Q: The target is the cell division protein ZapA from Clostridiales bacterium, and the binder is an antibody Fv with a heavy chain (HC) and a light chain (LC), each numbered sequentially as shown.

Target sequence: MEKQKITVTVAGKSYTLVSSDPPAYVKRVATFVDRKLSETAAVTNLPSGQAAVLTCFHLAEELLKAQDENTMLRRQNEQLARYNAQTAQMNNEQ

Starting binder sequences: VH: DVQLQESGPSLVKPSQTLSLTCSVTGDSIIFAFWSWIRKFPGNRLEYMGYVNNDGNTFYNPSLKSRISITRDTSKNQYYLDLNSVTTEDTATYYCANVFLTYWGQGTLVTVSA VL: DIVLTQSPATLSVTPGNSVSLSCRASQSISYLLHWYQQKSHESPRLLIKYASTLESGIPSRFRGRGRGTRFRLSINSVETEDFGMYFCQQAANGTRTFGGGTKLEIK

The structures here are computed models, and every effect on binding is a computer's estimate from the interface, not a laboratory result. The first round takes HC p.Asp54Gly, in CDR-H2, where the aspartate only grazes target Gln50. With this variant, is the binder predicted to become less sticky toward the target?

A: No, about equally sticky by the prediction, so the starting design stays the current lead. Gly54 has no lasting contact with the target. Elsewhere, LC Glu55 gains a salt bridge with target Lys65, and LC Ser56 rests against the same lysine. The aspartate had little contact to lose, which probably explains the small effect.

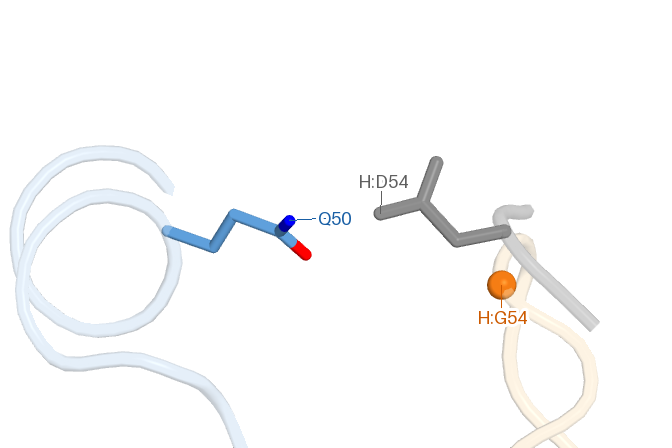
Close-up of HC p.Asp54Gly near target Gln50, with the old side chain in gray, the new one in orange and the target in blue. These views use one predicted model apiece and draw its polar contacts as dashes; some don't hold up in repeat predictions, and the text doesn't count them.

Q: The next round pairs two light-chain mutations, LC p.Lys49His/p.Ala92Tyr. Lys49, a framework residue, forms a salt bridge with target Glu62; Ala92, in CDR-L3, lightly touches target Ala42. Is the binder predicted to attach better than before?

A: No, it is predicted to attach less well, and neither mutation is kept. The model offers no dependable placement for either new side chain. Histidine is a weaker positive partner for Glu62 than lysine, and tyrosine is far bulkier than alanine. Either change could be responsible, and this round can't separate them.

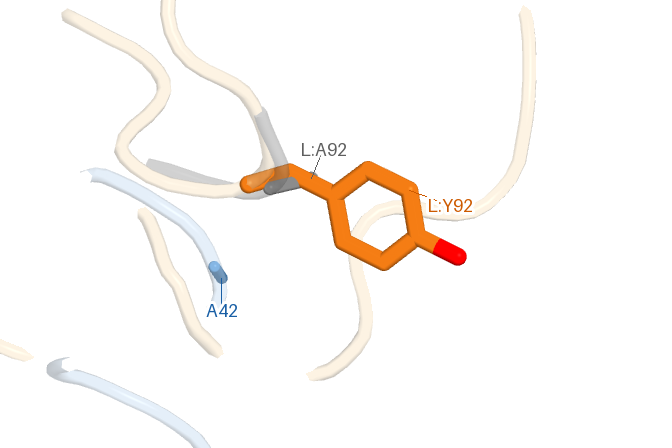
Close-up of LC p.Ala92Tyr, laid onto the earlier design's pose, beside target Ala42.

Q: Now HC p.Phe99Glu, in CDR-H3. In the current lead, Phe99 packs against target Leu54 and His58. Could this mutation weaken the interaction with the target?

A: Yes, the prediction is a much weaker interaction, and Phe99 stays. The variant's contacts can't be modelled with confidence. The likely reason is that a charged glutamate is a poor substitute for an aromatic ring against a greasy residue such as Leu54.

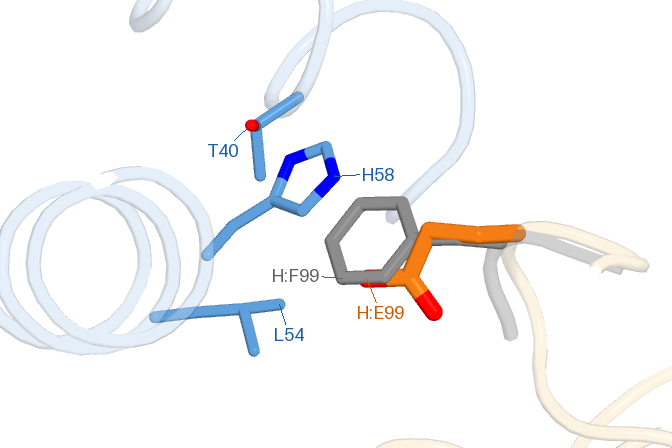
Close-up of HC p.Phe99Glu, laid onto the earlier design's pose, with target Thr40, Leu54 and His58.

Q: The light chain again, with LC p.Tyr31Trp/p.Arg96Trp. Tyr31, in CDR-L1, packs on target Arg35 and Glu39 and hydrogen-bonds to Glu39. Arg96, in CDR-L3, packs on target Val43, and its side chain hydrogen-bonds to that residue's backbone. Does the double variant make the binder less sticky, by prediction?

A: Yes, far less sticky, so the current lead is unchanged. Neither tryptophan gets a trustworthy position in the model. Both replacements are larger than what they replace, and the one at 96 also removes a positive charge. Crowding or lost polar contacts may be to blame, but the two mutations can't be told apart here.

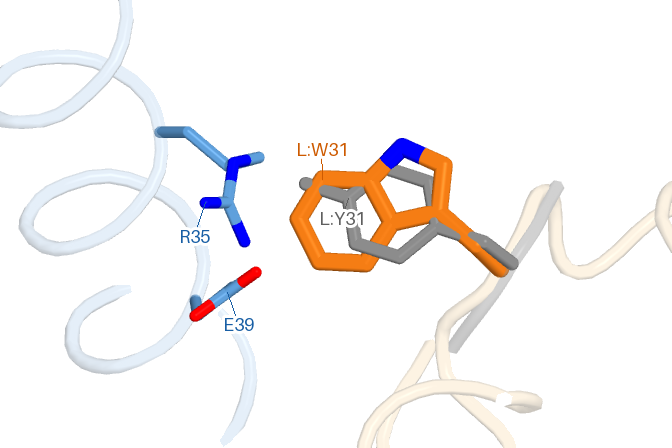
Close-up of LC p.Tyr31Trp, laid onto the earlier design's pose, with target Arg35 and Glu39.

Q: Next is HC p.Tyr102Phe, in CDR-H3, which removes only a hydroxyl group. Tyr102 hydrogen-bonds to target Glu61. After the mutation, is the binder expected to attach better than before?

A: No, about as before, and Tyr102 remains in the current lead. Phe102 merely brushes Glu61, and HC Ile30 also loses its packing on that glutamate. Phenylalanine can't make the side-chain hydrogen bond, yet the predicted cost is negligible, which suggests that this bond adds little in this version of the interface.

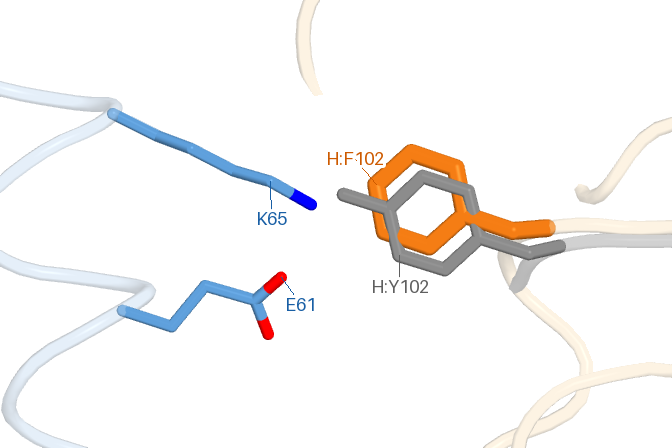
Close-up of HC p.Tyr102Phe with target Glu61 and Lys65.

Q: Then two mutations in CDR-H1, HC p.Ile29Ser/p.Phe31Leu. Ile29 packs on target Glu61, while Phe31 has no steady contact. Could the pair weaken the predicted interaction?

A: Unlikely; it should stay similar, and the current lead keeps Ile29 and Phe31. Leu31 now packs on target Phe57 and His58, but Ser29 only skims Glu61, and HC Ile30 loses its contact there. The greasy contact gained at 31 may offset what is lost around Glu61.

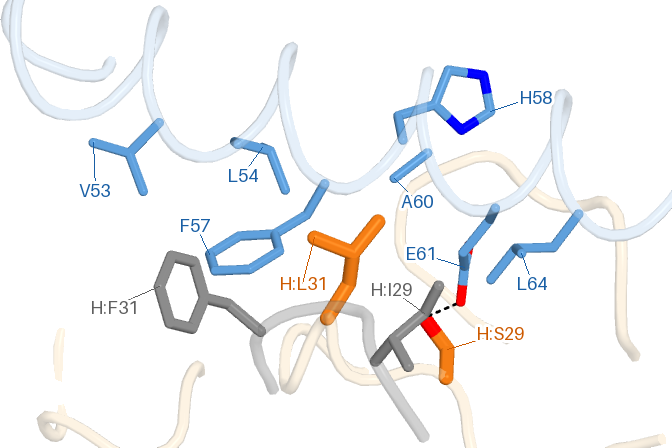
Close-up of HC p.Ile29Ser/p.Phe31Leu with target Phe57, His58 and Glu61 among the residues drawn.

Q: This round spans both chains: HC p.Phe99His with LC p.Tyr31Arg/p.Gly94Phe. Phe99 packs on target Leu54 and His58; LC Tyr31 packs on Arg35 and Glu39 and hydrogen-bonds to Glu39; LC Gly94, in CDR-L3, shares a backbone-to-backbone hydrogen bond with target Ala42. Is the triple variant predicted to be less sticky?

A: Yes, much less sticky, and none of the three is carried forward. The model can't settle the new contacts at any of these positions. Replacing glycine with phenylalanine adds a great deal of bulk, and Arg31 brings a positive charge near target Arg35 as well as Glu39. Any of the three could be at fault.

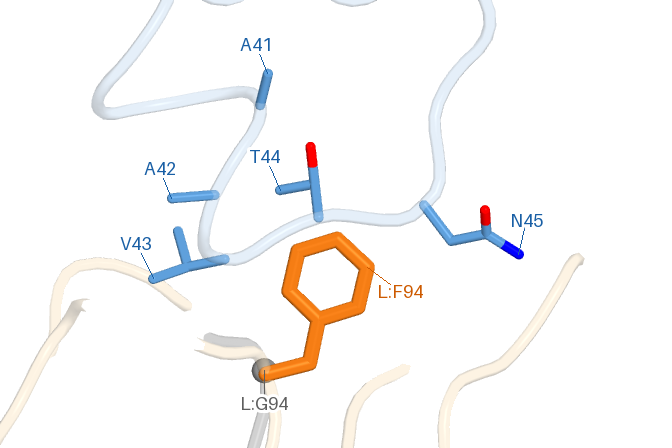
Close-up of LC p.Gly94Phe, laid onto the earlier design's pose, with target Ala42 and Val43 among the residues drawn.

Q: LC position 94 comes up again, now as tryptophan, together with a heavy-chain change: HC p.Phe31Tyr and LC p.Gly94Trp. HC Phe31 has no steady contact, and LC Gly94 still has its backbone hydrogen bond with target Ala42. Does the model expect better attachment?

A: No, it expects far poorer attachment, and the current lead stands. Neither new residue can be placed reliably. HC p.Phe31Tyr is a modest change, whereas tryptophan in place of glycine is a drastic one, so bulk at LC 94 is the likelier problem, though this round doesn't prove it.

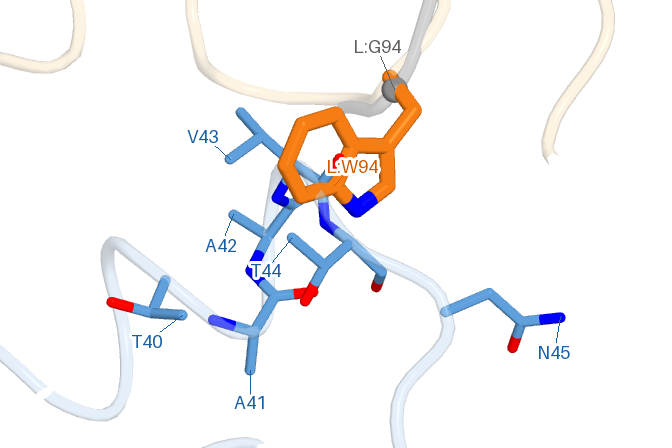
Close-up of LC p.Gly94Trp, laid onto the earlier design's pose, with target Ala42 and Val43 among the residues drawn.

Q: Back to CDR-H3 with a single mutation, HC p.Phe99Trp. The phenylalanine packs on target Leu54 and His58. Could the larger ring system weaken the interaction?

A: Unlikely; it is predicted to strengthen it, and HC Trp99 enters the current lead. Trp99 keeps both contacts and adds target Thr40. LC Glu55 also gains a salt bridge with target Lys65, while HC Ile30 loses its packing on Glu61. A broader aromatic surface, covering more of the target, is the probable reason.

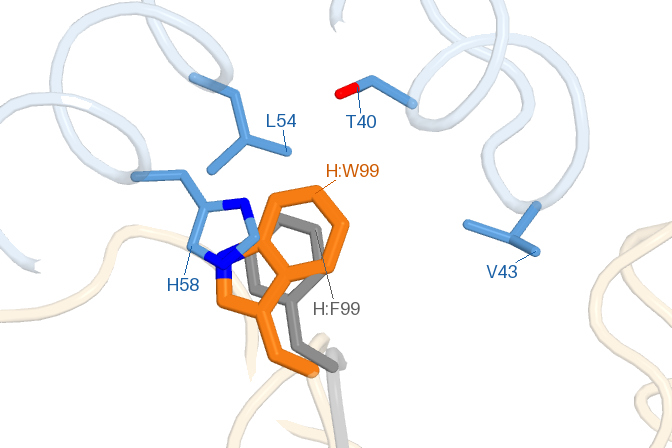
Close-up of HC p.Phe99Trp with target Thr40, Val43, Leu54 and His58.

Q: With Trp99 in place, the next mutation is HC p.Ala32Asp, in CDR-H1. Ala32 has no steady contact with the target. Is this variant predicted to be less sticky?

A: No, about equally sticky, so the current lead keeps Ala32. Asp32 makes no steady contact either, which fits the lack of a clear effect.

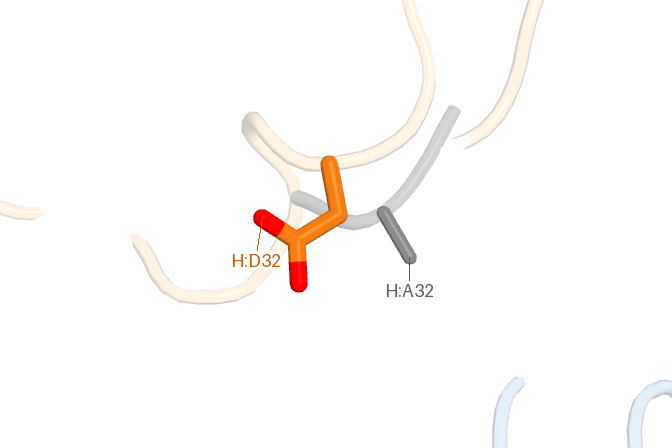
Close-up of HC p.Ala32Asp, with no target residue near enough to be drawn.

Q: Now three mutations at once: HC p.Thr57Gln/p.Trp99Gln and LC p.Arg96Trp. HC Thr57, in CDR-H2, has no steady contact. HC Trp99 packs on target Thr40, Leu54 and His58, and LC Arg96 packs on target Val43. Is the binder predicted to attach better?

A: No, much less well, and all three are dropped. None of the new side chains has a convincing modelled position. Gln99 gives up the aromatic surface, and Trp96 puts a bulky ring where arginine was; either might account for the drop, and the round doesn't say which.

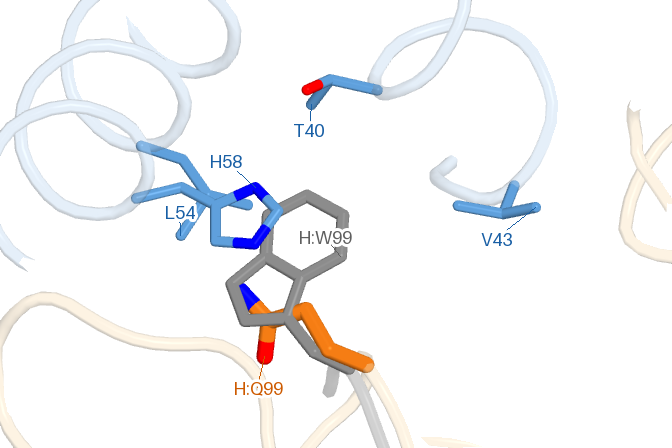
Close-up of HC p.Trp99Gln, laid onto the earlier design's pose, with target Thr40, Val43, Leu54 and His58.

Q: Two CDR-H2 mutations follow, HC p.Asn52Gly/p.Phe58Leu. Asn52 lightly touches target Leu46 and Gln50, and Phe58 has no steady contact. Could they weaken the interaction?

A: Unlikely; the pair is predicted to strengthen it, and both join the current lead. Leu58 now packs on target Asn45, and the unchanged HC Asn56 packs on Leu46, though the salt bridge between LC Glu55 and target Lys65 disappears. The added CDR-H2 contacts may explain the gain, but the credit can't be divided between the two mutations.

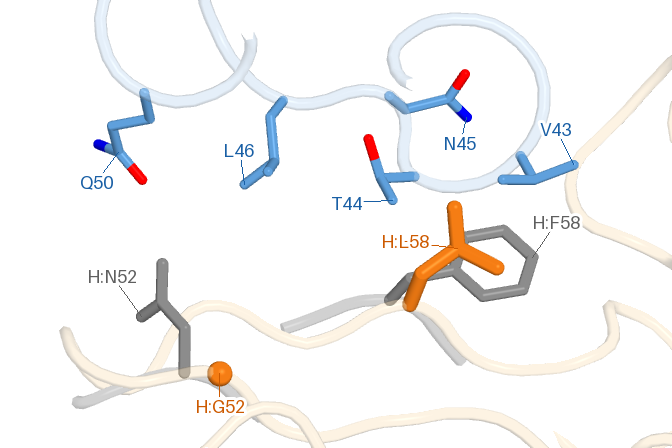
Close-up of HC p.Asn52Gly/p.Phe58Leu with target Asn45, Leu46 and Gln50 among the residues drawn.

Q: Next, HC p.Trp99Phe with LC p.Ala91Thr/p.Arg96Gln. HC Trp99 packs on target Thr40, Leu54 and His58. LC Ala91, in CDR-L3, lightly touches Ala42 and Val43, and LC Arg96 packs on Val43. Does the model make this variant less sticky?

A: Yes, less sticky, so the current lead keeps its residues at all three positions. Phe99 packs on target Val43, Leu54 and His58 but no longer on Thr40. LC Thr91 packs on Val43, while Gln96 only grazes it. HC Val98 gains packing on Thr44, but HC Asn56 loses Leu46 and LC Gly94 loses its backbone hydrogen bond with Ala42. The smaller ring at HC 99 may be part of the reason, though the mutations came together.

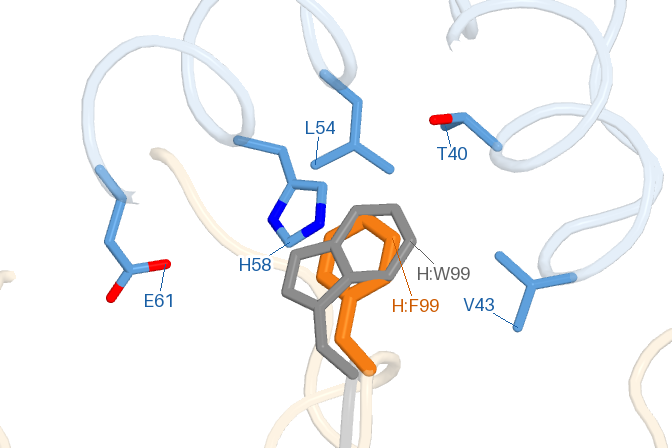
Close-up of HC p.Trp99Phe with target Thr40, Val43, Leu54, His58 and Glu61.

Q: The same light-chain pair returns with a different partner: HC p.Ala32Asp and LC p.Ala91Thr/p.Arg96Gln, with HC Trp99 kept. HC Ala32 has no steady contact, LC Ala91 lightly touches target Ala42 and Val43, and LC Arg96 packs on Val43. Is attachment predicted to improve?

A: Yes, it is predicted to improve, and all three mutations enter the current lead. LC Thr91 packs on Val43 and Gln96 just reaches it. Among unchanged heavy-chain residues, Phe33 gains Thr44, Trp99 gains Val43 and Tyr102 packs on Glu61. HC Asn56 loses Leu46, and the LC Gly94 backbone bond is lost again. Asp32 sits near Glu61, a like charge that should not help by itself, so the contacts don't fully explain the gain.

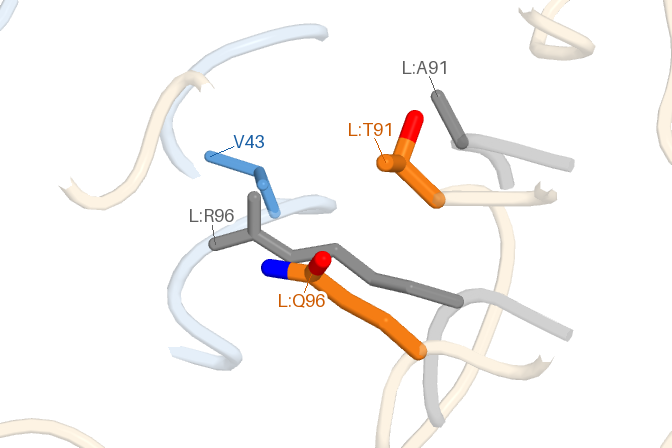
Close-up of LC p.Ala91Thr/p.Arg96Gln with target Val43.

Q: LC position 96 is now tested alone, with LC p.Gln96Tyr. Gln96 only grazes target Val43. Could tyrosine weaken the interaction?

A: Yes, the predicted loss is large, and Gln96 stays. The model finds no reliable pose for Tyr96. The bulkier aromatic side chain probably doesn't fit well here.

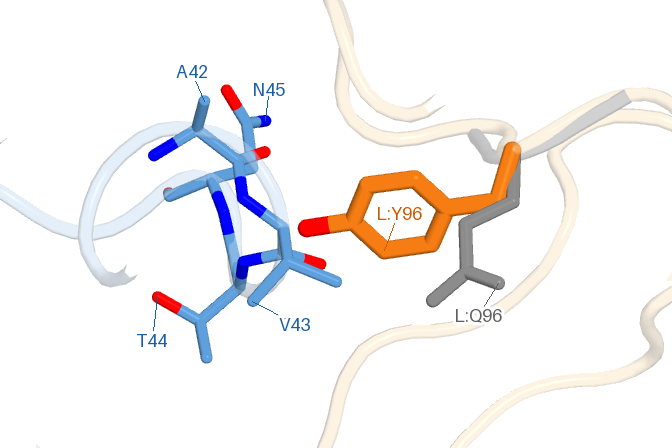
Close-up of LC p.Gln96Tyr, laid onto the earlier design's pose, with target Ala42, Val43, Thr44 and Asn45.

Q: LC position 94 also gets a test of its own, with LC p.Gly94Phe. In the current lead, Gly94 lightly touches target Ala42. Is the binder predicted to become less sticky?

A: Yes, far less sticky, and Gly94 is retained. Again the new contacts can't be modelled with confidence. With no other mutation present, the predicted loss belongs to this one, most likely because phenylalanine is so much larger than glycine.

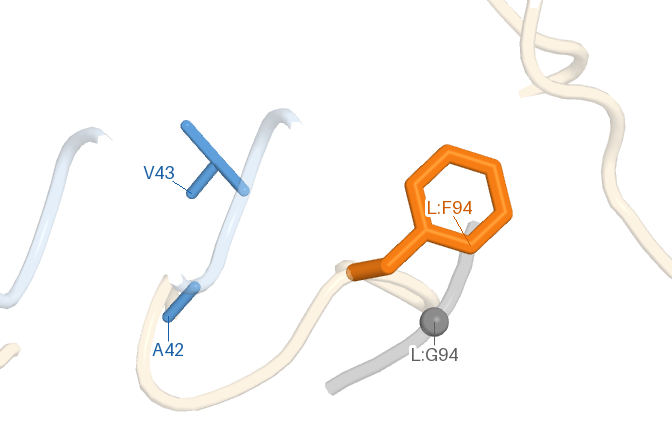
Close-up of LC p.Gly94Phe with target Ala42 and Val43.

Q: Which design leads after all these rounds?

A: The one carrying HC p.Ala32Asp/p.Asn52Gly/p.Phe58Leu/p.Phe99Trp and LC p.Ala91Thr/p.Arg96Gln. It is predicted to bind far better than the starting design, though confidence in its modelled interface is only moderate.

Final binder sequences: VH: DVQLQESGPSLVKPSQTLSLTCSVTGDSIIFDFWSWIRKFPGNRLEYMGYVGNDGNTLYNPSLKSRISITRDTSKNQYYLDLNSVTTEDTATYYCANVWLTYWGQGTLVTVSA VL: DIVLTQSPATLSVTPGNSVSLSCRASQSISYLLHWYQQKSHESPRLLIKYASTLESGIPSRFRGRGRGTRFRLSINSVETEDFGMYFCQQTANGTQTFGGGTKLEIK

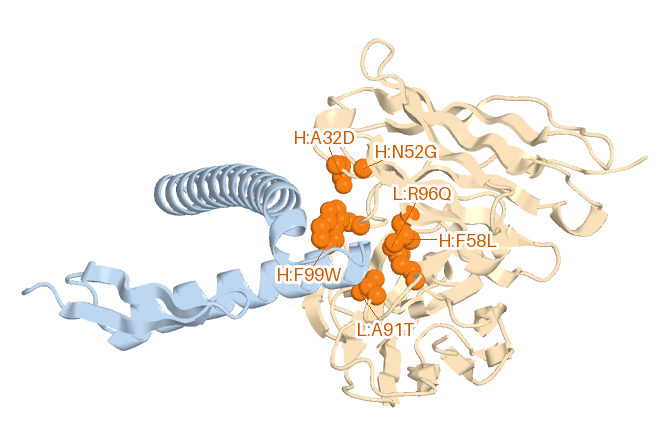
The whole final complex, with the target in pale blue, the binder in pale orange and the changed side chains as orange spheres.

Q: What does this target want from a binder?

A: The predictions favor a large aromatic residue at HC 99, set against target Thr40, Val43, Leu54 and His58. Tryptophan beats phenylalanine in a direct comparison, and glutamate is much worse than phenylalanine. Histidine and glutamine also appear only in much weaker variants, though always alongside other mutations.

Around that centre, HC Phe33 packs on target Thr44, Leu46 and Leu54, and the HC Tyr50 side chain hydrogen-bonds to the backbone of Thr44. Neither was varied, so their importance is inferred from contacts alone. HC Leu58 adds packing on Asn45, but its benefit was seen only together with HC Gly52.

The target also shows several acidic residues, which suit positive or hydrogen-bonding side chains. LC Lys49 pairs with Glu62, LC Tyr31 hydrogen-bonds to Glu39, and LC Ser56 to Glu69. Changes at LC 49 and 31 went with weaker predictions, but never alone. HC Tyr102 hydrogen-bonds to Glu61 and Lys65 in the final model, yet phenylalanine did about as well in the starting design, so its hydroxyl looks useful rather than essential.

Next to target Ala42 and Val43, the light chain should stay slim: glycine at 94, and a flexible polar side chain such as glutamine at 96. Threonine at 91 is compatible with the best design, though its own effect is unproven. The clearest things to avoid are bulky aromatics at LC 94 and 96 and a negative charge at HC 99.